# Side-chain swaps in a minibinder against a Nocardia TetR/AcrR regulator

The binder covers a largely helical patch of a TetR/AcrR family transcriptional regulator from Nocardia. Arginines and a lysine make this surface mostly positive, although it also presents a glutamate, a histidine, an alanine and a tyrosine.

Target sequence: MRSARETTAAFDADQLAAGIEGDPQAIRIIDAALAEFRDHGIDRVRMEHIARRAGLHRATVYRAFPSKDLLVTTALTVWLRRVLSGITTAVADHTDVRDRAAEGFAIALRTLRTDPLTNRILLADEGGQPFVITYGATLLAAARAFFAEQLRRADDLGDIDPDASAEIAARLSLTLLLIPDSYFSLETDEDARLFARRHLIPTAMR

Starting binder, a helical design of 70 residues: SDDDEELRAALERFKEILEETGDYEEAFEGAGLDELLDILDDDTEELLWQALQTAKTEEERAAILERIFS

Predicted structure:
Amino acid sequence: MRSARETTAAFDADQLAAGIEGDPQAIRIIDAALAEFRDHGIDRVRMEHIARRAGLHRATVYRAFPSKDLLVTTALTVWLRRVLSGITTAVADHTDVRDRAAEGFAIALRTLRTDPLTNRILLADEGGQPFVITYGATLLAAARAFFAEQLRRADDLGDIDPDASAEIAARLSLTLLLIPDSYFSLETDEDARLFARRHLIPTAMR
Amino acid sequence: SDDDEELRAALERFKEILEETGDYEEAFEGAGLDELLDILDDDTEELLWQALQTAKTEEERAAILERIFS
């Protein structure tokens, strides 16, 4: 039986992240949260600190985000979407789904590796538990949704299952960010594209 | 005690302002209660705001605060 917390968090975070565009106050709160994460890490973030940085009273923040978990998961989802947003444009000219997937994977890996929040998020520890364990499901769901969307925009999927490909890409990206040492050479975009073509895309067929 | 009387007076100001404005920010600021929020841990503060949103009257909201900070 699924817990009420799991059901609520997954539904609310995804719905709120999708609806943030066009809500200036929600954007202001999210931007304040991300700035707090960047400056002070994510592991001890407090709602009062986010409210102060946003220039808003706590009552206003709690009205928009009834729990700290919801604010954090929404902010992480928004961060991931923003960091990966450049992929949409970059792969637009790649009409072949394999080229699109390989390019998307390479850009995602490089962009996340160079974003200053990646280590703050992935290596954080709250209450003695790695933050990625607590929020990894949220991050993976957001990444999978994004990658699957990019694949579905291809003219022809061929034998590729976009949801399976996206799941595998998201999980591989997470592990490569957490543990950069790899049997595979993944230092350049060309290396990452080759890796995707040889190993990732074939496992996601059918 | 004298501390209890100060709290009760602040809660009356809170209730009055919230009834007039419907605005929690004005009510906490005007009642001088913002500093009390700072002493709550995250879990307790979340429960406080949930309870305040569920309450149906300003008397109930003041009672919730009195219980939390008594």

All structures and binding effects described here are predicted by computation, and none is measured in a laboratory. Each mutant is compared with the reference, meaning the best design so far. Swapped residues always belong to the binder.

## Asp4→Glu, Glu46→Asp and Gln53→Leu

In the starting design, Asp4 has no steady target contact, Glu46 rests against target Ser67, and Gln53 grazes target Tyr62 and Arg63. Bearing these swaps, the binder is predicted to bind far less strongly. It has no reliable placement on the target, and the loss cannot be assigned to one swap.

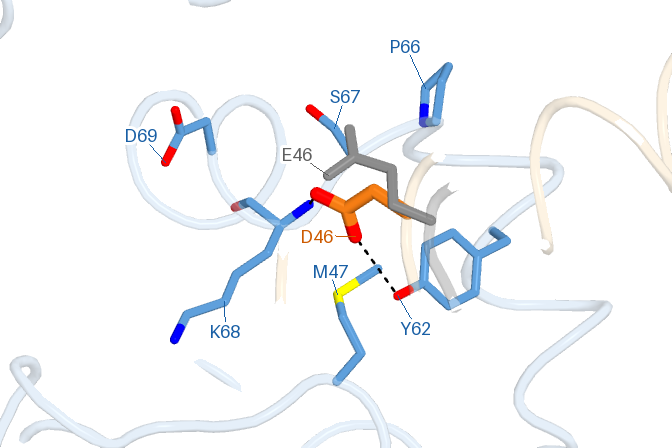
Glu46→Asp near target Tyr62, Ser67 and Lys68, with the old side chain gray, the new one orange and target residues blue. The close-ups each come from a single predicted structure, whose polar contacts are dashed; only those that persist from model to model count as bonds in the text.

## Gln53→Leu

This mutant changes only Gln53, which lightly touches target Tyr62 and Arg63 from helix 4. It is modelled to bind far more weakly than the reference. No dependable complex emerges, and glutamine's faint contacts do not explain so large a loss.

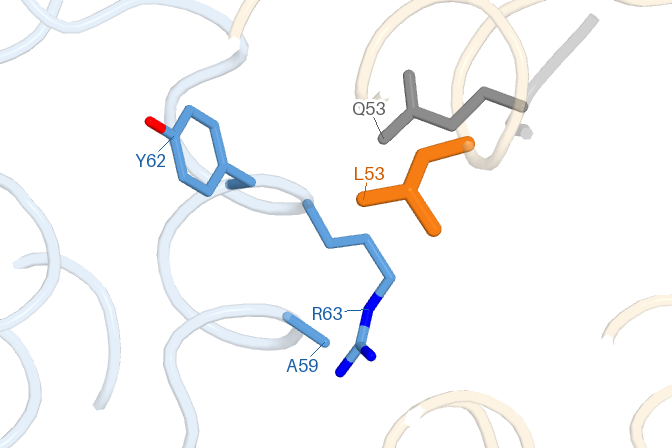
Gln53→Leu beside target Ala59, Tyr62 and Arg63.

## Tyr24→Phe, Glu46→Asp and Glu66→Asp

Tyr24 lies against target Ala59 and Glu46 against target Ser67, while Glu66 makes no lasting contact. The prediction is a regression from the reference. All three swaps are chemically conservative, and with the binder's position uncertain, the cause is unresolved.

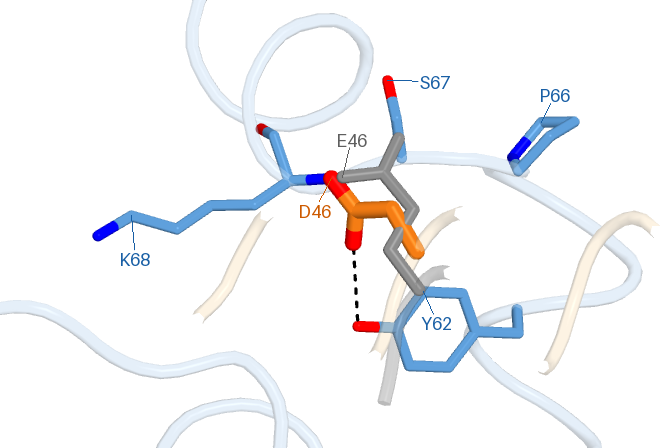
Glu46→Asp with target Tyr62, Pro66, Ser67 and Lys68.

## Leu40→Phe

Leu40, in the loop between helices 3 and 4, forms a backbone hydrogen bond to target Arg46. With phenylalanine here, the binder is expected to bind far less strongly. No trustworthy pose is found; the bulkier ring may distort the loop.

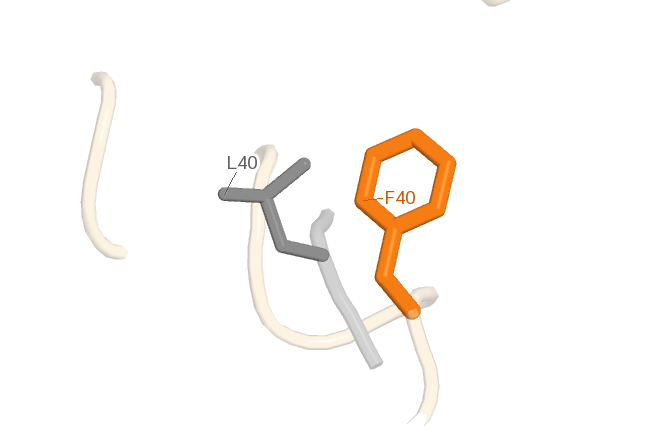
Leu40→Phe, with no target residue near enough to draw.

## Phe28→Tyr, Asp38→Glu and Glu45→Lys

Phe28 contacts target His57. Asp38 and Glu45 form salt bridges with target Arg58, and Glu45 also touches target Tyr62. This mutant is computed to bind far more weakly than the reference. It lacks a credible pose. Lysine plausibly repels Arg58, but its effect is not isolated.

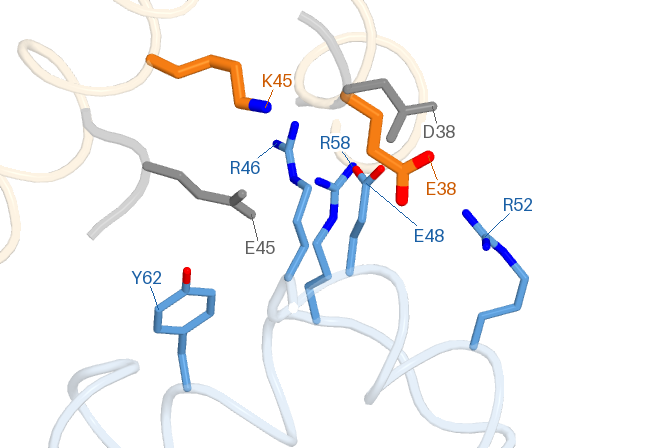
Glu45→Lys and Asp38→Glu, overlaid on the earlier design's pose, near target Arg46, Glu48, Arg58 and Tyr62.

## Leu40→Gln, Asp41→Lys and Trp49→Ile

Leu40 bonds through its backbone to target Arg46, which Asp41 brushes, and Trp49 covers target Ala59 and Tyr62. The modelled result is a large regression. The binder cannot be placed reliably. Reduced nonpolar coverage or added positive charge near Arg46 could contribute.

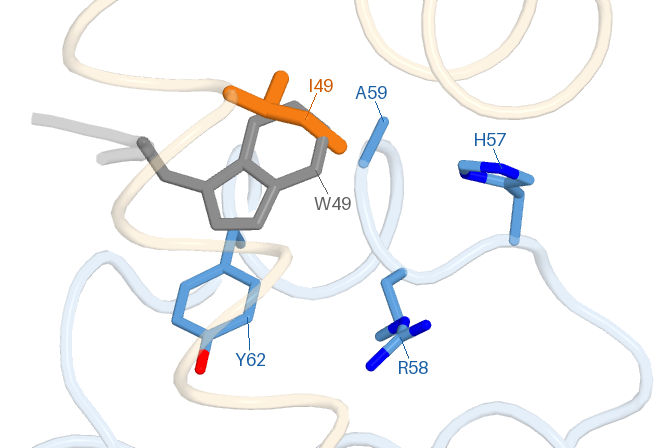
Trp49→Ile, overlaid on the earlier design's pose, near target Arg58, Ala59 and Tyr62.

## Leu37→Asn, Asp38→Ile and Glu45→Ser

All three original residues engage target Arg58: Leu37 by packing and a backbone hydrogen bond, the acids by salt bridges. Carrying these swaps, the binder is predicted to bind far less strongly. It finds no convincing position, perhaps because Arg58 loses several partners at once.

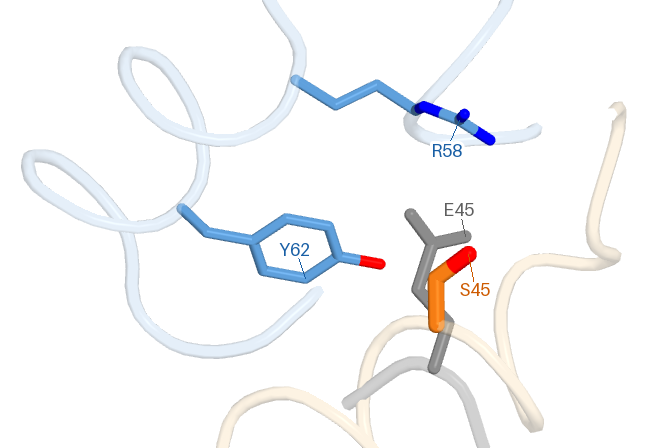
Glu45→Ser beside target Arg58 and Tyr62.

## Trp49→Tyr

Trp49 lays its large ring system against target Ala59 and Tyr62. The tyrosine mutant is expected to bind far more weakly than the reference, which is still the starting design. No reliable pose is available to explain this, but aromatic character alone appears insufficient here.

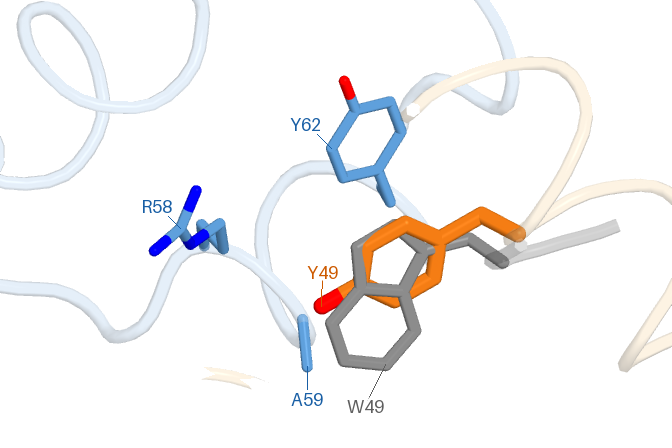
Trp49→Tyr facing target Arg58, Ala59 and Tyr62.

## Glu29→Asp, Trp49→Met and Gln53→Leu

Glu29 only skims target His57, Trp49 covers target Ala59 and Tyr62, and Gln53 grazes target Tyr62 and Arg63. The prediction is an improvement, and this mutant becomes the reference.

Asp29 hydrogen-bonds to His57, Met49 retains tryptophan's packing partners, and Leu53 lies against Ala59 and Arg63. Elsewhere in the binder, Tyr24 reaches target Arg63, Glu25 bonds to target Thr60, and Asp34 trades its His57 bond for a salt bridge with target Arg58. Binder Leu40 loses its bond to target Arg46, and binder Glu45 its packing against Arg58.

Because Gln53→Leu alone is strongly unfavorable, its effect evidently depends on the accompanying swaps. Flexible methionine might let leucine settle where tryptophan does not, though no single swap can be credited.

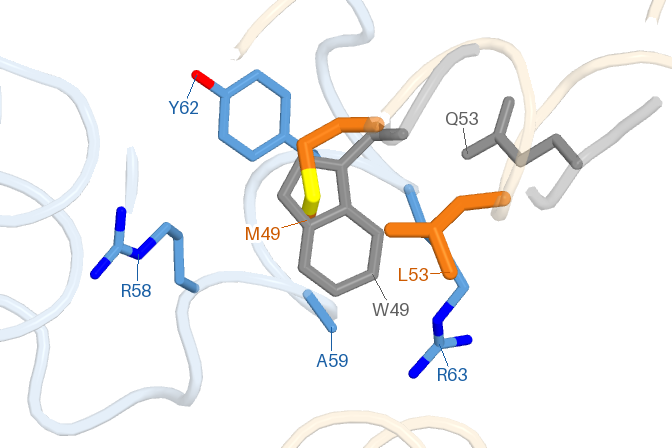
Trp49→Met and Gln53→Leu with target Arg58, Ala59, Tyr62 and Arg63.

## Glu46→Asp

In the new reference, Glu46 still rests against target Ser67. Bearing aspartate instead, the binder is predicted to bind more strongly, and the swap is carried forward.

Asp46 keeps that contact and hydrogen-bonds to target Tyr62 and the backbone of target Lys68. The backbones of binder Leu37 and Leu40 gain bonds to target Arg46, and binder Asp42 settles against Lys68, while binder Thr54 leaves target Pro66. The shorter side chain probably positions its carboxylate better, a benefit not apparent in the earlier combinations containing this swap.

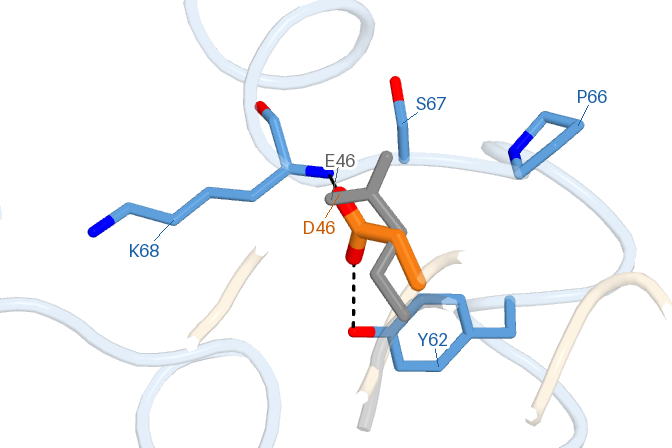
Glu46→Asp among target Tyr62, Pro66, Ser67 and Lys68.

## Tyr24→Phe

Tyr24, in helix 2, now leans on target Arg63. This mutant is computed to bind more strongly than the reference and replaces it.

Phe24 contacts target Ala59. Binder Glu25 exchanges its bond to target Thr60 for a salt bridge with Arg63, and binder Asp34 and Asp38 gain backbone bonds to target Arg58 and Arg46, respectively. Removing the hydroxyl may let the ring sit better against alanine's methyl group.

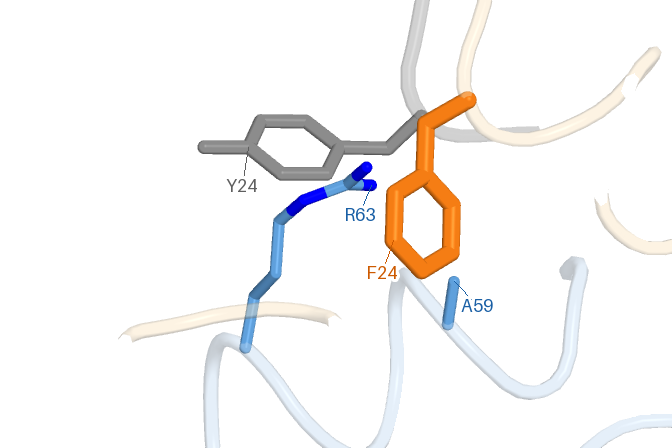
Tyr24→Phe beside target Ala59 and Arg63.

## Asp38→Arg

Asp38, in helix 3, forms a salt bridge with target Arg58 and a backbone bond to target Arg46. The prediction is essentially no change from the reference, which is retained. Arg38 keeps the backbone bond and pairs with target Glu48, so one salt bridge may compensate for the other.

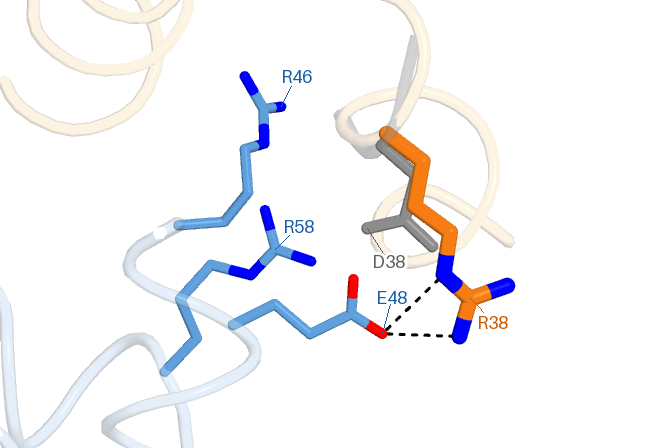
Asp38→Arg with target Arg46, Glu48 and Arg58.

## Asp34→Tyr, Asp46→Gln and Met49→Val

Asp34 pairs with target Arg58, Asp46 bonds to target Tyr62 and Lys68, and Met49 covers target Ala59 and Tyr62. With these swaps, the binder is modelled to bind far less strongly. No dependable pose remains. Losing two acids and shortening a nonpolar side chain may weaken several attachment points together.

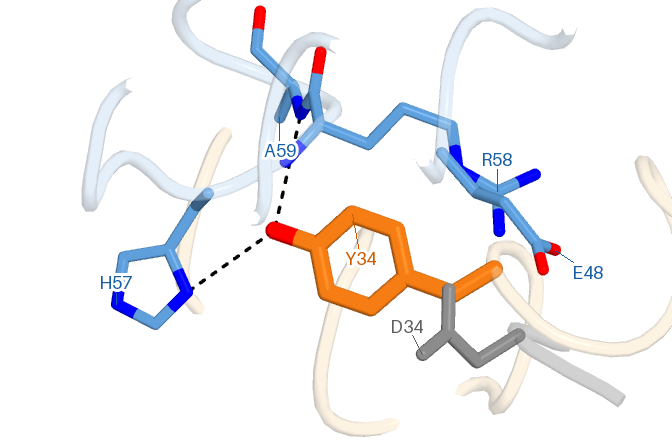
Asp34→Tyr near target Glu48, His57, Arg58 and Ala59.

## Leu37→Val, Asp38→Glu and Asp42→Arg

Leu37 and Asp38 each contact target Arg46 and Arg58, while Asp42 forms salt bridges with target Arg46 and Lys68. This mutant is predicted to bind more weakly than the reference.

Val37 still touches Arg58, as binder Met49 now does, but loses its backbone bond to Arg46. Glu38 gives up the Arg58 salt bridge and lies by target Glu48. Arg42 loses both bridges and puts positive charge beside Lys68. Repulsion is a plausible cause, although the swaps are not separated here.

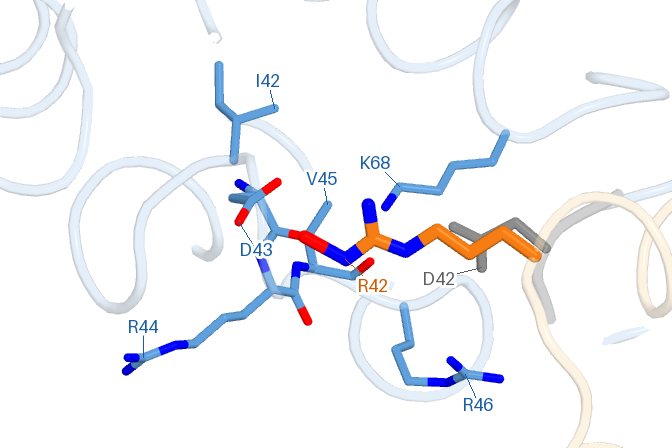
Asp42→Arg near target Asp43, Arg44, Arg46 and Lys68.

## Asp46→Glu

Asp46 touches target Ser67 and hydrogen-bonds to target Tyr62 and the Lys68 backbone. Restoring glutamate gives a computed regression. Glu46 keeps the Ser67 and Lys68 contacts but loses Tyr62, and binder Asp42 no longer rests against Lys68. With charge unchanged, side-chain length appears to be what matters.

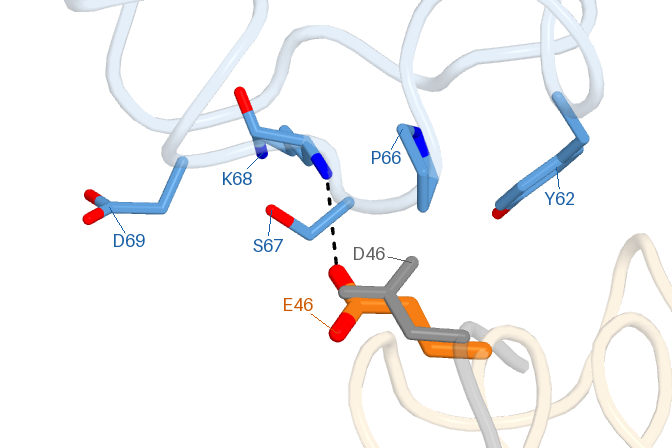
Asp46→Glu beside target Tyr62, Ser67 and Lys68.

## Asp38→Glu

Asp38 pairs with target Arg58 and bonds through its backbone to target Arg46. Bearing glutamate, the binder is expected to bind with about the same strength, and the reference stays. Glu38 loses both interactions and lies against the like-charged target Glu48, so the contacts do not explain the tolerance. The result suggests that the earlier triple mutant's loss owes more to Leu37→Val or Asp42→Arg.

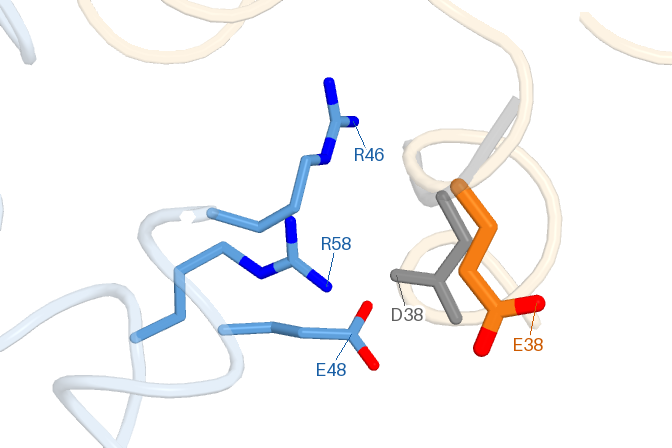
Asp38→Glu among target Arg46, Glu48 and Arg58.

## Phe24→Ile

Phe24 rests on target Ala59. The isoleucine mutant is modelled to bind more weakly than the reference. Ile24 has no steady target contact, although binder Glu25, Met49 and Leu53 gain contacts with target Thr60, Arg58 and Ala59, respectively. The shorter, branched side chain probably lacks the ring's reach.

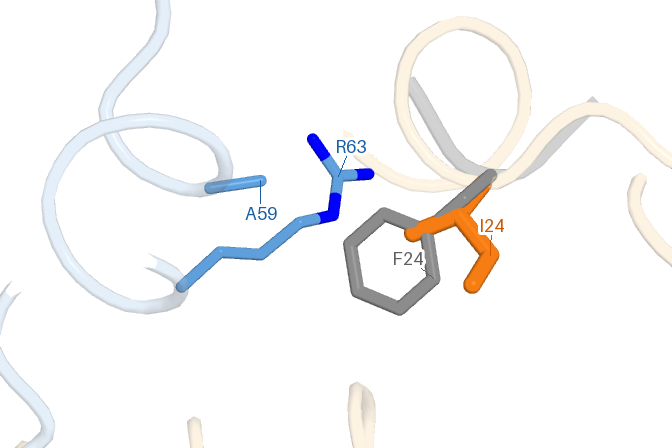
Phe24→Ile with target Ala59 and Arg63.

## The final design and what the target favors

The best design carries Tyr24→Phe, Glu29→Asp, Glu46→Asp, Trp49→Met and Gln53→Leu. It is predicted to bind far better than the starting design, with a confidently modelled interface.

Final sequence: SDDDEELRAALERFKEILEETGDFEEAFDGAGLDELLDILDDDTEDLLMQALLTAKTEEERAAILERIFS

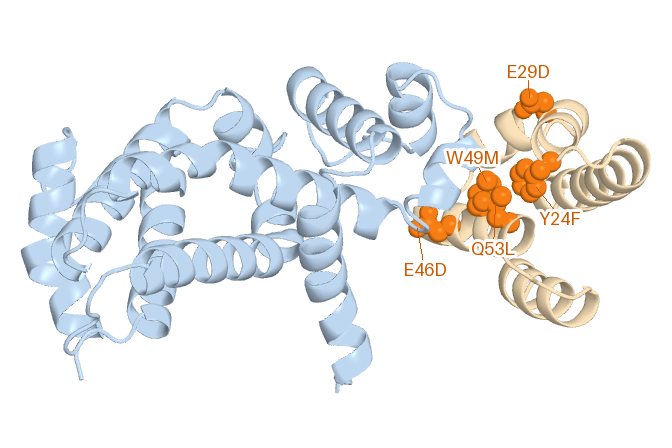
The whole final complex, with the target pale blue, the binder pale orange and side chains that differ from the start as orange spheres.

The predictions favor acids facing the target's basic residues. Binder Asp34, Asp42 and Glu45 engage the cluster of target Arg46, Arg58 and Lys68, supported by backbone bonds from binder Leu37, Asp38 and Leu40, while binder Glu25 pairs with target Arg63. Position 46 favors aspartate, which bonds to target Tyr62 where glutamate does not. Position 38, within reach of both charges, accepts aspartate, glutamate or arginine about equally.

The favored nonpolar contacts depend on shape. Binder Phe24 suits target Ala59 better than tyrosine or isoleucine does. Binder Met49 and Leu53 cover target Ala59, Tyr62 and Arg63, though their benefit is seen only together with binder Asp29, which joins binder Phe28 at target His57.

The predictions argue against phenylalanine at position 40, and against Trp49→Tyr or Gln53→Leu alone in the starting design. They also disfavor removing or reversing the charges at binder positions 34, 42 and 45, although that evidence comes only from combined swaps.